Researcher: A phenylalanine on a target helix lies against several side chains of this minibinder. The target is a DUF1844 domain-containing protein from unclassified Candidatus Omnitrophota.

Target: MEEEKKDFVPPKPDFSFFVTTLSLQASIALGQIANPATNKTEEDIVQAKFLIDTLGMLAEKTKGNLNIDESKLLENLLFDLRSVYLSKSKLPLDKKEKND

Starting binder: NEEEERRREIEFYRELLEALEEVPPGELGEVLQRKVEKAAEYGEVLKSARIIIRLFLRLLSSRPDDDDRGEFVKWYLKQIFSQWLSNLERRQQ

Folding the sequences together gives this model.
């Protein structure tokens, strides 16, 4: 039993790792990354918005409490995700008229 | 052709998982950089893998000497790519 617990020992909490995993989930919901369960890219724009807004809420709640590396990472993640979200939220209407 | 692309995709994931198993955490960033460059040779077939690897390269770069983070990233990436490989192998045939 002790060896089974040694196979996976969770590390100490890591803010940068946490926000990175949320960004991964958002990228999957945006259709930028294939879903690991299906190997297909699918868009769930409602889920993507929720995940991006969650990262934004974390940025507000942590304001003034992040070191420079954490702050830069979170800022860059949000910028990239919001850029893709904006593109996707406007393009689906145009794409549907073109291709269905 | 599509069958050839799928076989190359499976081979890439197998090689990536073997490297993740063996690499020490301090060398993970260099290994992932080489894998993202190789994945770019596959065009759109490995787009998802490239994006994931780049995302975690950005994370690793923010504190490159953090071995605990490196071990957790190795574990996390193995979960993702093992599932993808398993799904590809199951649907092949």
């Amino acid at each position: 039993m002790e060896e089974e617990k040694k196979d996976f020992v969770p590390p100490k909490p890591d803010f940068s790792f946490f926000v990175t995993t949320l960004s991964l989930q958002a990228s999957i919901a945006l259709g930028q990354i294939a879903n690991p369960a299906t190997n297909k890219t699918e868009e769930d724009i409602v889920q993507a918005k929720f995940l991006i807004d969650t990262l934004g809420m974390l940025a507000e709640k942590t304001k003034g409490n992040l070191n420079i590396d954490e702050s830069k990472l979170l800022e860059n993640l949000l910028f990239d995700l919001r850029s893709v979200y904006l593109s996707k939220s406007k393009l689906p209407l145009d794409k549907k008229e073109k291709n269905d | 052709n599509e069958e050839e692309e799928r076989r190359r995709e499976i081979e890439f994931y197998r090689e990536l998982l073997e490297a993740l198993e063996e690499v020490p955490p301090g060398e993970l960033g260099e290994v992932l950089q080489r894998k993202v460059e190789k994945a770019a040779e596959y065009g759109e077939v490995l787009k998802s893998a490239r994006i994931i690897i780049r995302l975690f390269l950005r994370l690793l770069s923010s504190r490159p000497d953090d071995d605990d983070r490196g071990e957790f990233v190795k574990w996390y990436l193995k979960q993702i790519f093992s599932q993808w490989l398993s799904n590809l192998e199951r649907r092949q045939q």

Modeller: That is target Phe17, and binder helices 3 and 4 form most of the interface. Structures and binding changes here are all computed predictions, not measurements. The best design so far serves as the reference.

Researcher: Binder Ile51 in helix 3 touches target Gln32 and Ile33; Trp84 in helix 4 covers target Ile33, Ala34 and Pro36. Does I51L/W84S make a better binder?

Modeller: Yes, it is predicted to, and becomes the reference. Leu51 keeps target Ile33, and the Ser84 backbone hydrogen-bonds to target Asn39. Less bulk may let that loop settle closer.

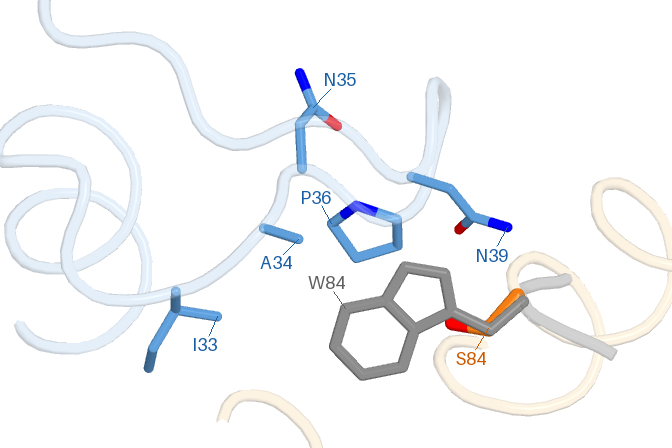
W84S beside target Ile33, Pro36 and Asn39, with the old side chain gray, the new orange and the target blue. In every panel, a dashed line is a polar contact in that particular model; the text counts only contacts that most of the models share.

Researcher: Binder Leu51 touches target Ile33, and Tyr76 in helix 4 meets target Phe17 and Thr21. Does L51E/Y76L gain affinity?

Modeller: No, predicted affinity falls sharply. Leu76 loses target Thr21, while Glu51 puts charge against nonpolar Ile33. Either could be costly.

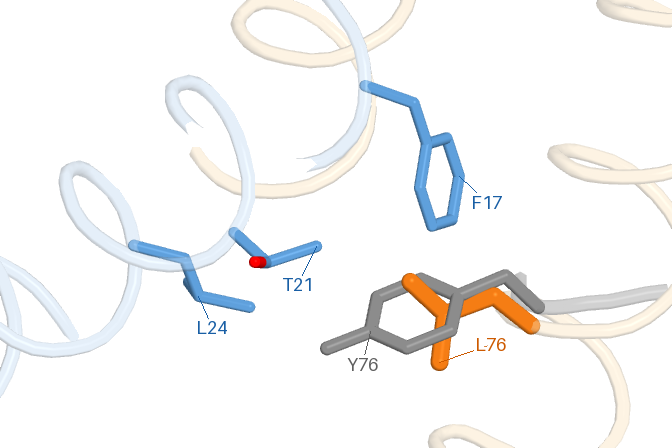
Y76L with target Phe17, Thr21 and Leu24.

Researcher: Binder Arg58 in helix 3 meets target Leu73 and Asp80, Glu71 grazes target Phe8, and Arg6 has no stable partner. Could R6L/R58K/E71R boost binding?

Modeller: No, predicted binding stays level, so the reference stands. Lys58 preserves the salt bridge to target Asp80 and hydrogen-bonds to Asn76; Arg71 reaches target Val9.

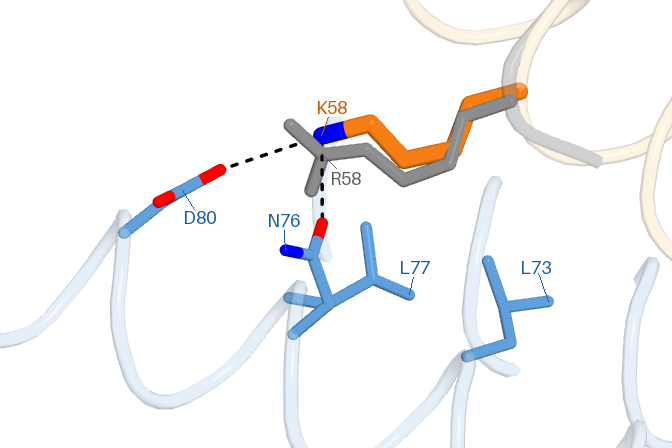
R58K with target Leu73, Asn76 and Asp80.

Researcher: In binder helix 4, Arg69 pairs with target Asp14, and Phe72 touches target Phe8, Pro11 and Phe17. Glu9 lies off the interface. Would you keep E9Q/R69M/F72R?

Modeller: Keep it as the reference; predicted binding improves. Met69 lies against target Asp14 and Phe17, Arg72 hydrogen-bonds to the target's Lys12 backbone, and binder Arg63 takes over the salt bridge. Nonpolar cover gained without losing charge pairing may explain it.

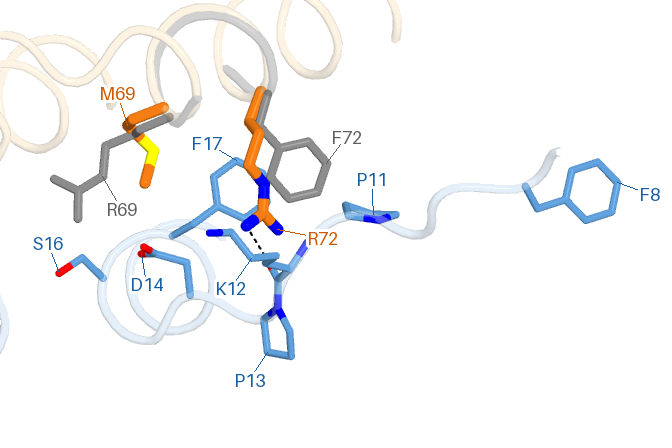
F72R and R69M with target Pro11, Lys12, Asp14 and Phe17.

Researcher: Binder Ile52 in helix 3 touches target Ile33, and Ile80 in helix 4 touches target Pro36. Does I52V/I80L weaken or strengthen the grip?

Modeller: Neither in the model, so the reference stays. These conservative substitutions retain their partners, and Leu80 adds target Leu24.

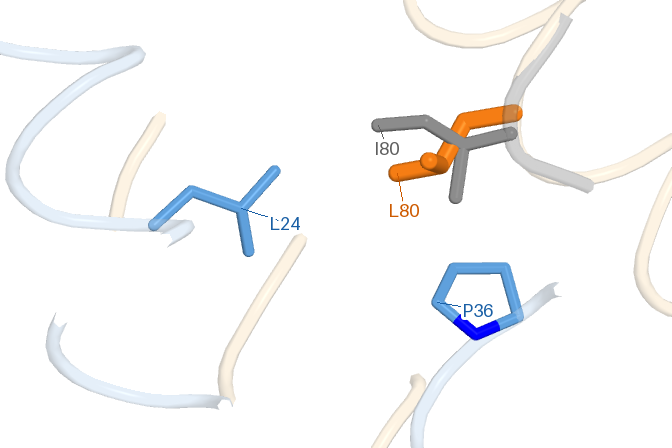
I80L with target Leu24 and Pro36.

Researcher: Binder Leu28 in helix 2 has no lasting target contact, while Arg58 meets target Leu73 and Asp80. Is L28I/R58Q a better binder?

Modeller: No, it is predicted to be on par and is not adopted. Gln58 keeps target Leu73 without the salt bridge, suggesting that charge pair contributes little.

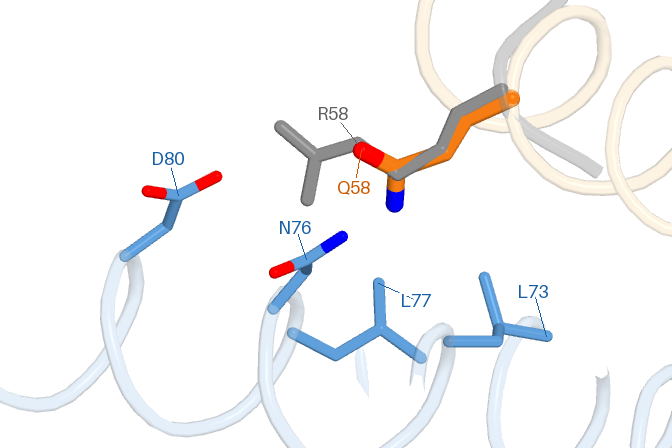
R58Q with target Leu73 and Asp80.

Researcher: Binder Leu55 in helix 3 rests on target Thr20, Ser23 and Leu24, and Tyr76 on target Phe17 and Thr21. Does L55W/Y76Q gain affinity?

Modeller: No, computed affinity drops steeply. Trp55 hydrogen-bonds to target Thr20 and Ser23 and reaches Ser27 and Leu77, but may crowd the helices. Gln76 gives up the aromatic ring and target Thr21.

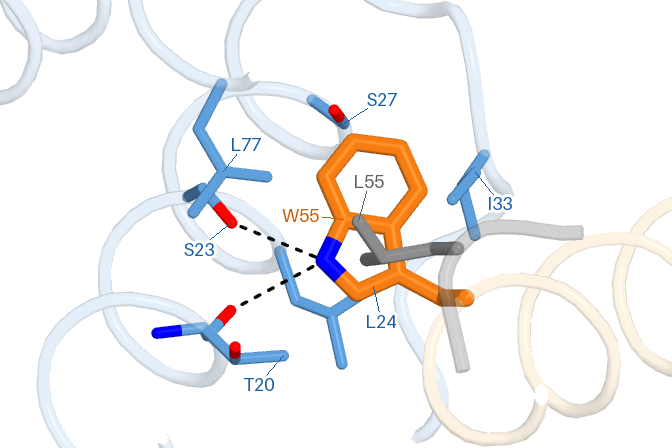
L55W with target Thr20, Ser23, Leu24 and Leu77.

Researcher: Binder Leu51 touches target Gln32 and Ile33; Asn87 in helix 4 hydrogen-bonds to the target backbone at Pro36 and Ala37. Could L51W/N87H boost binding?

Modeller: No, it likely reduces binding in the model. Trp51 keeps the same partners, and His87 bonds to the target's Ala37 and Thr38 backbone. The contacts offer no clear explanation.

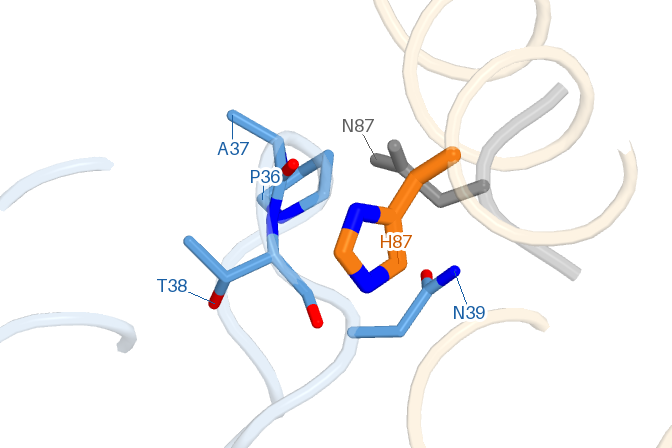
N87H with target Pro36, Ala37, Thr38 and Asn39.

Researcher: Binder Leu59 in helix 3 covers target Ser16, Phe17 and Thr20, Leu51 meets target Gln32 and Ile33, and Arg90 has no regular partner. Keep or drop L51N/L59S/R90L?

Modeller: Drop it; predicted binding suffers badly. Ser59 only skims the patch, and Asn51 hydrogen-bonds to the target's Gln32 backbone. That bond probably cannot repay the lost hydrophobic burial.

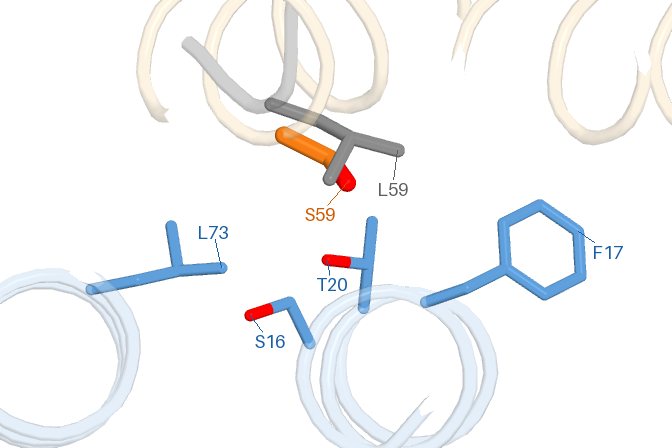
L59S with target Ser16, Phe17 and Thr20.

Researcher: Binder Ser62, ending helix 3, brushes target Asp69 and Leu73. Met69 touches target Asp14 and Phe17, and Ser84 bonds to target Asn39. Does S62Y/M69H/S84L weaken or strengthen the grip?

Modeller: It greatly weakens the predicted grip. Tyr62 settles on target Asp69 and Leu73, but His69 loses target Asp14, and Leu84 trades its hydrogen bond for target Pro36. The blame cannot be apportioned.

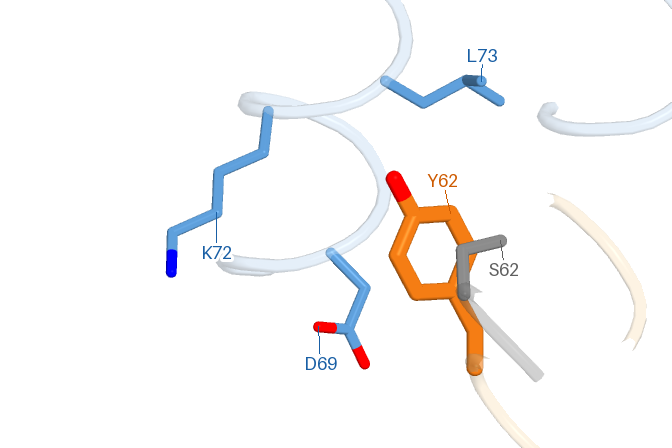
S62Y with target Asp69 and Leu73.

Researcher: In binder helix 4, Asn87 bonds to the target's Pro36 and Ala37 backbone, and Arg91 holds no persistent contact. Is N87A/R91E a better binder?

Modeller: Yes, by prediction, making it the reference. Ala87 rests on target Thr38, Glu91 grazes Thr38 and Asn39, and binder Arg90 now bonds to the target's Ala37 backbone. A small side chain may suit this loop.

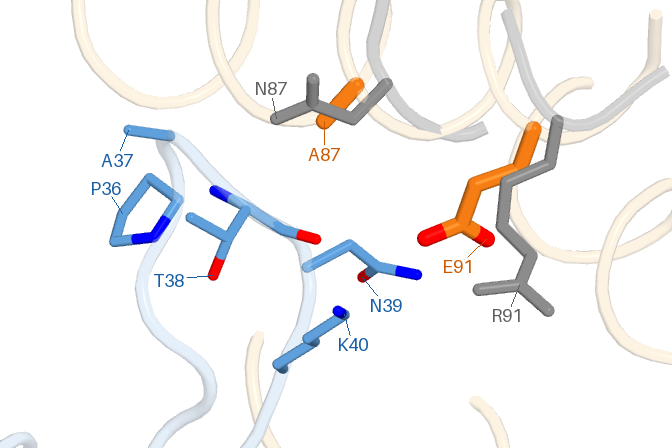
N87A and R91E with target Ala37, Thr38 and Asn39.

Researcher: Binder Ser48 in helix 3 touches target Ile33 and bonds to the Ala34 backbone. Loop residue Arg63 pairs with target Asp14; Glu91 grazes target Thr38 and Asn39. Does S48G/R63H/E91D gain affinity?

Modeller: No, modelled affinity is much lower. Gly48 loses the hydrogen bond, Asp91 loses contact, and His63 turns to target Ser16 and Asp69. Losing both polar anchors plausibly matters.

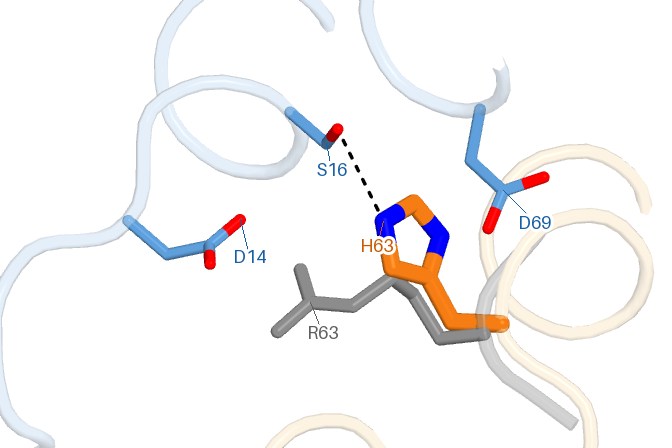
R63H with target Asp14, Ser16 and Asp69.

Researcher: Binder Ile52 touches target Ile33, and Arg90 in helix 4 bonds to the target's Ala37 backbone. Could I52W/R90I boost binding?

Modeller: No, a large loss is predicted. Trp52 adds target Leu24, Ile28 and Pro36 but may overfill the space, while Ile90 cannot form the side-chain hydrogen bond.

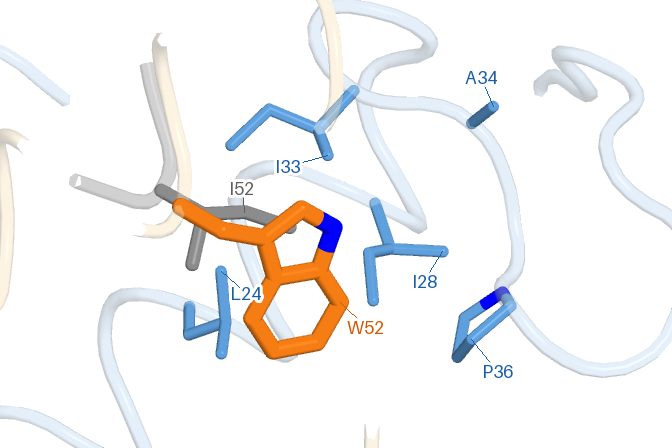
I52W with target Leu24, Ile28, Ile33 and Pro36.

Researcher: Binder Leu55 sits on target Thr20, Ser23 and Leu24, and Tyr76 on target Phe17 and Thr21. Would you keep L55P/Y76S?

Modeller: Drop it; computed binding suffers. Pro55 scarcely reaches target Thr20 and may distort helix 3, while Ser76 retains only target Phe17.

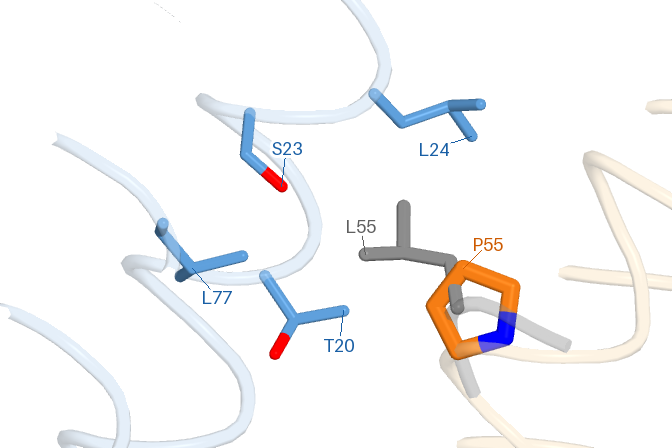
L55P with target Thr20, Ser23 and Leu24.

Researcher: Binder Phe56 in helix 3 touches target Thr20, and Ser84 shares a backbone hydrogen bond with target Pro36. Does F56I/S84W weaken or strengthen the grip?

Modeller: It weakens it in the model. Ile56 nearly loses target Thr20. Trp84 spreads over the target loop, bonding to the Ala34 and Asn35 backbone, yet the result fits a preference for less bulk there.

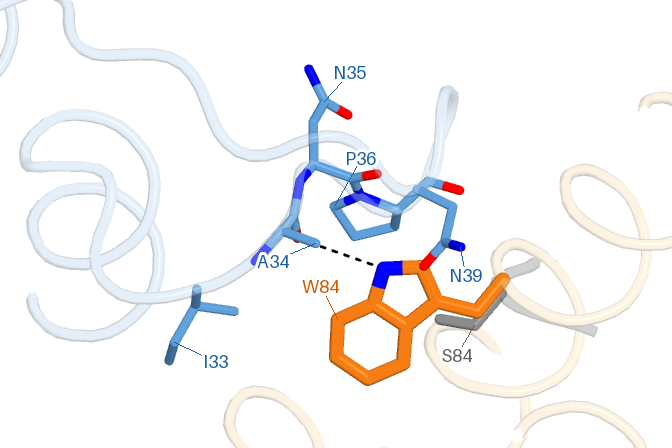
S84W with target Ile33, Ala34, Asn35 and Pro36.

Researcher: Binder Leu55 meets target Thr20, Ser23 and Leu24, Met69 meets target Asp14 and Phe17, and Gln83 in helix 4 meets target Pro36. Is L55W/M69H/Q83W a better binder?

Modeller: No, it is predicted to be far poorer. Trp55 adds target Ser27, Ile33 and Leu77, His69 keeps only target Phe17, and Trp83 moves to target Ala37. The whole binder shifts, perhaps from crowding.

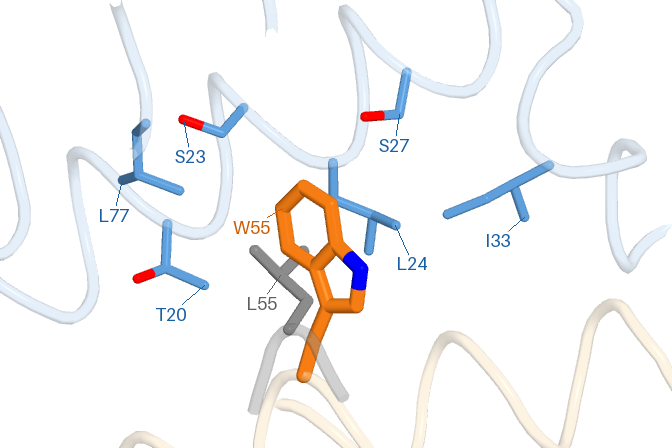
L55W with target Ser23, Leu24, Ile33 and Leu77.

Researcher: Which design is best overall, and what does this target want?

Modeller: The one carrying E9Q/I51L/R69M/F72R/W84S/N87A/R91E, predicted to bind far better than the start, with a confidently modelled interface.

Final binder: NEEEERRRQIEFYRELLEALEEVPPGELGEVLQRKVEKAAEYGEVLKSARLIIRLFLRLLSSRPDDDDMGERVKWYLKQIFSQSLSALEREQQ

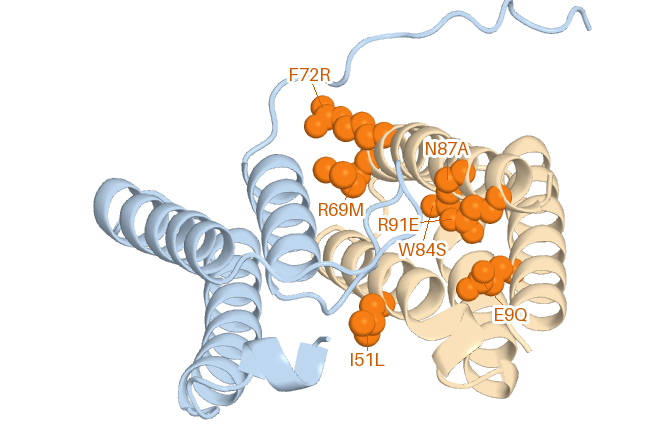
The final complex, target pale blue and binder pale orange, with substituted side chains as orange spheres.

Modeller: Substitutions came in groups, so individual roles are inferred. The predictions favor medium aliphatic binder residues at 51, 52, 55 and 59 across target Phe17, Thr20, Leu24 and Ile33, supported by binder Phe56, Met69 and Tyr76. They favor binder Arg63 beside target Asp14, and Ser48, Arg72 and Arg90 bonding to target backbone. Small residues at binder 84 and 87 suit the target's Pro36 loop, while binder 58 tolerates losing its charge. They disfavor tryptophan at binder 51, 52 or 55, proline in helix 3, polar replacements for the binder's interface leucines, and shrinking its Tyr76.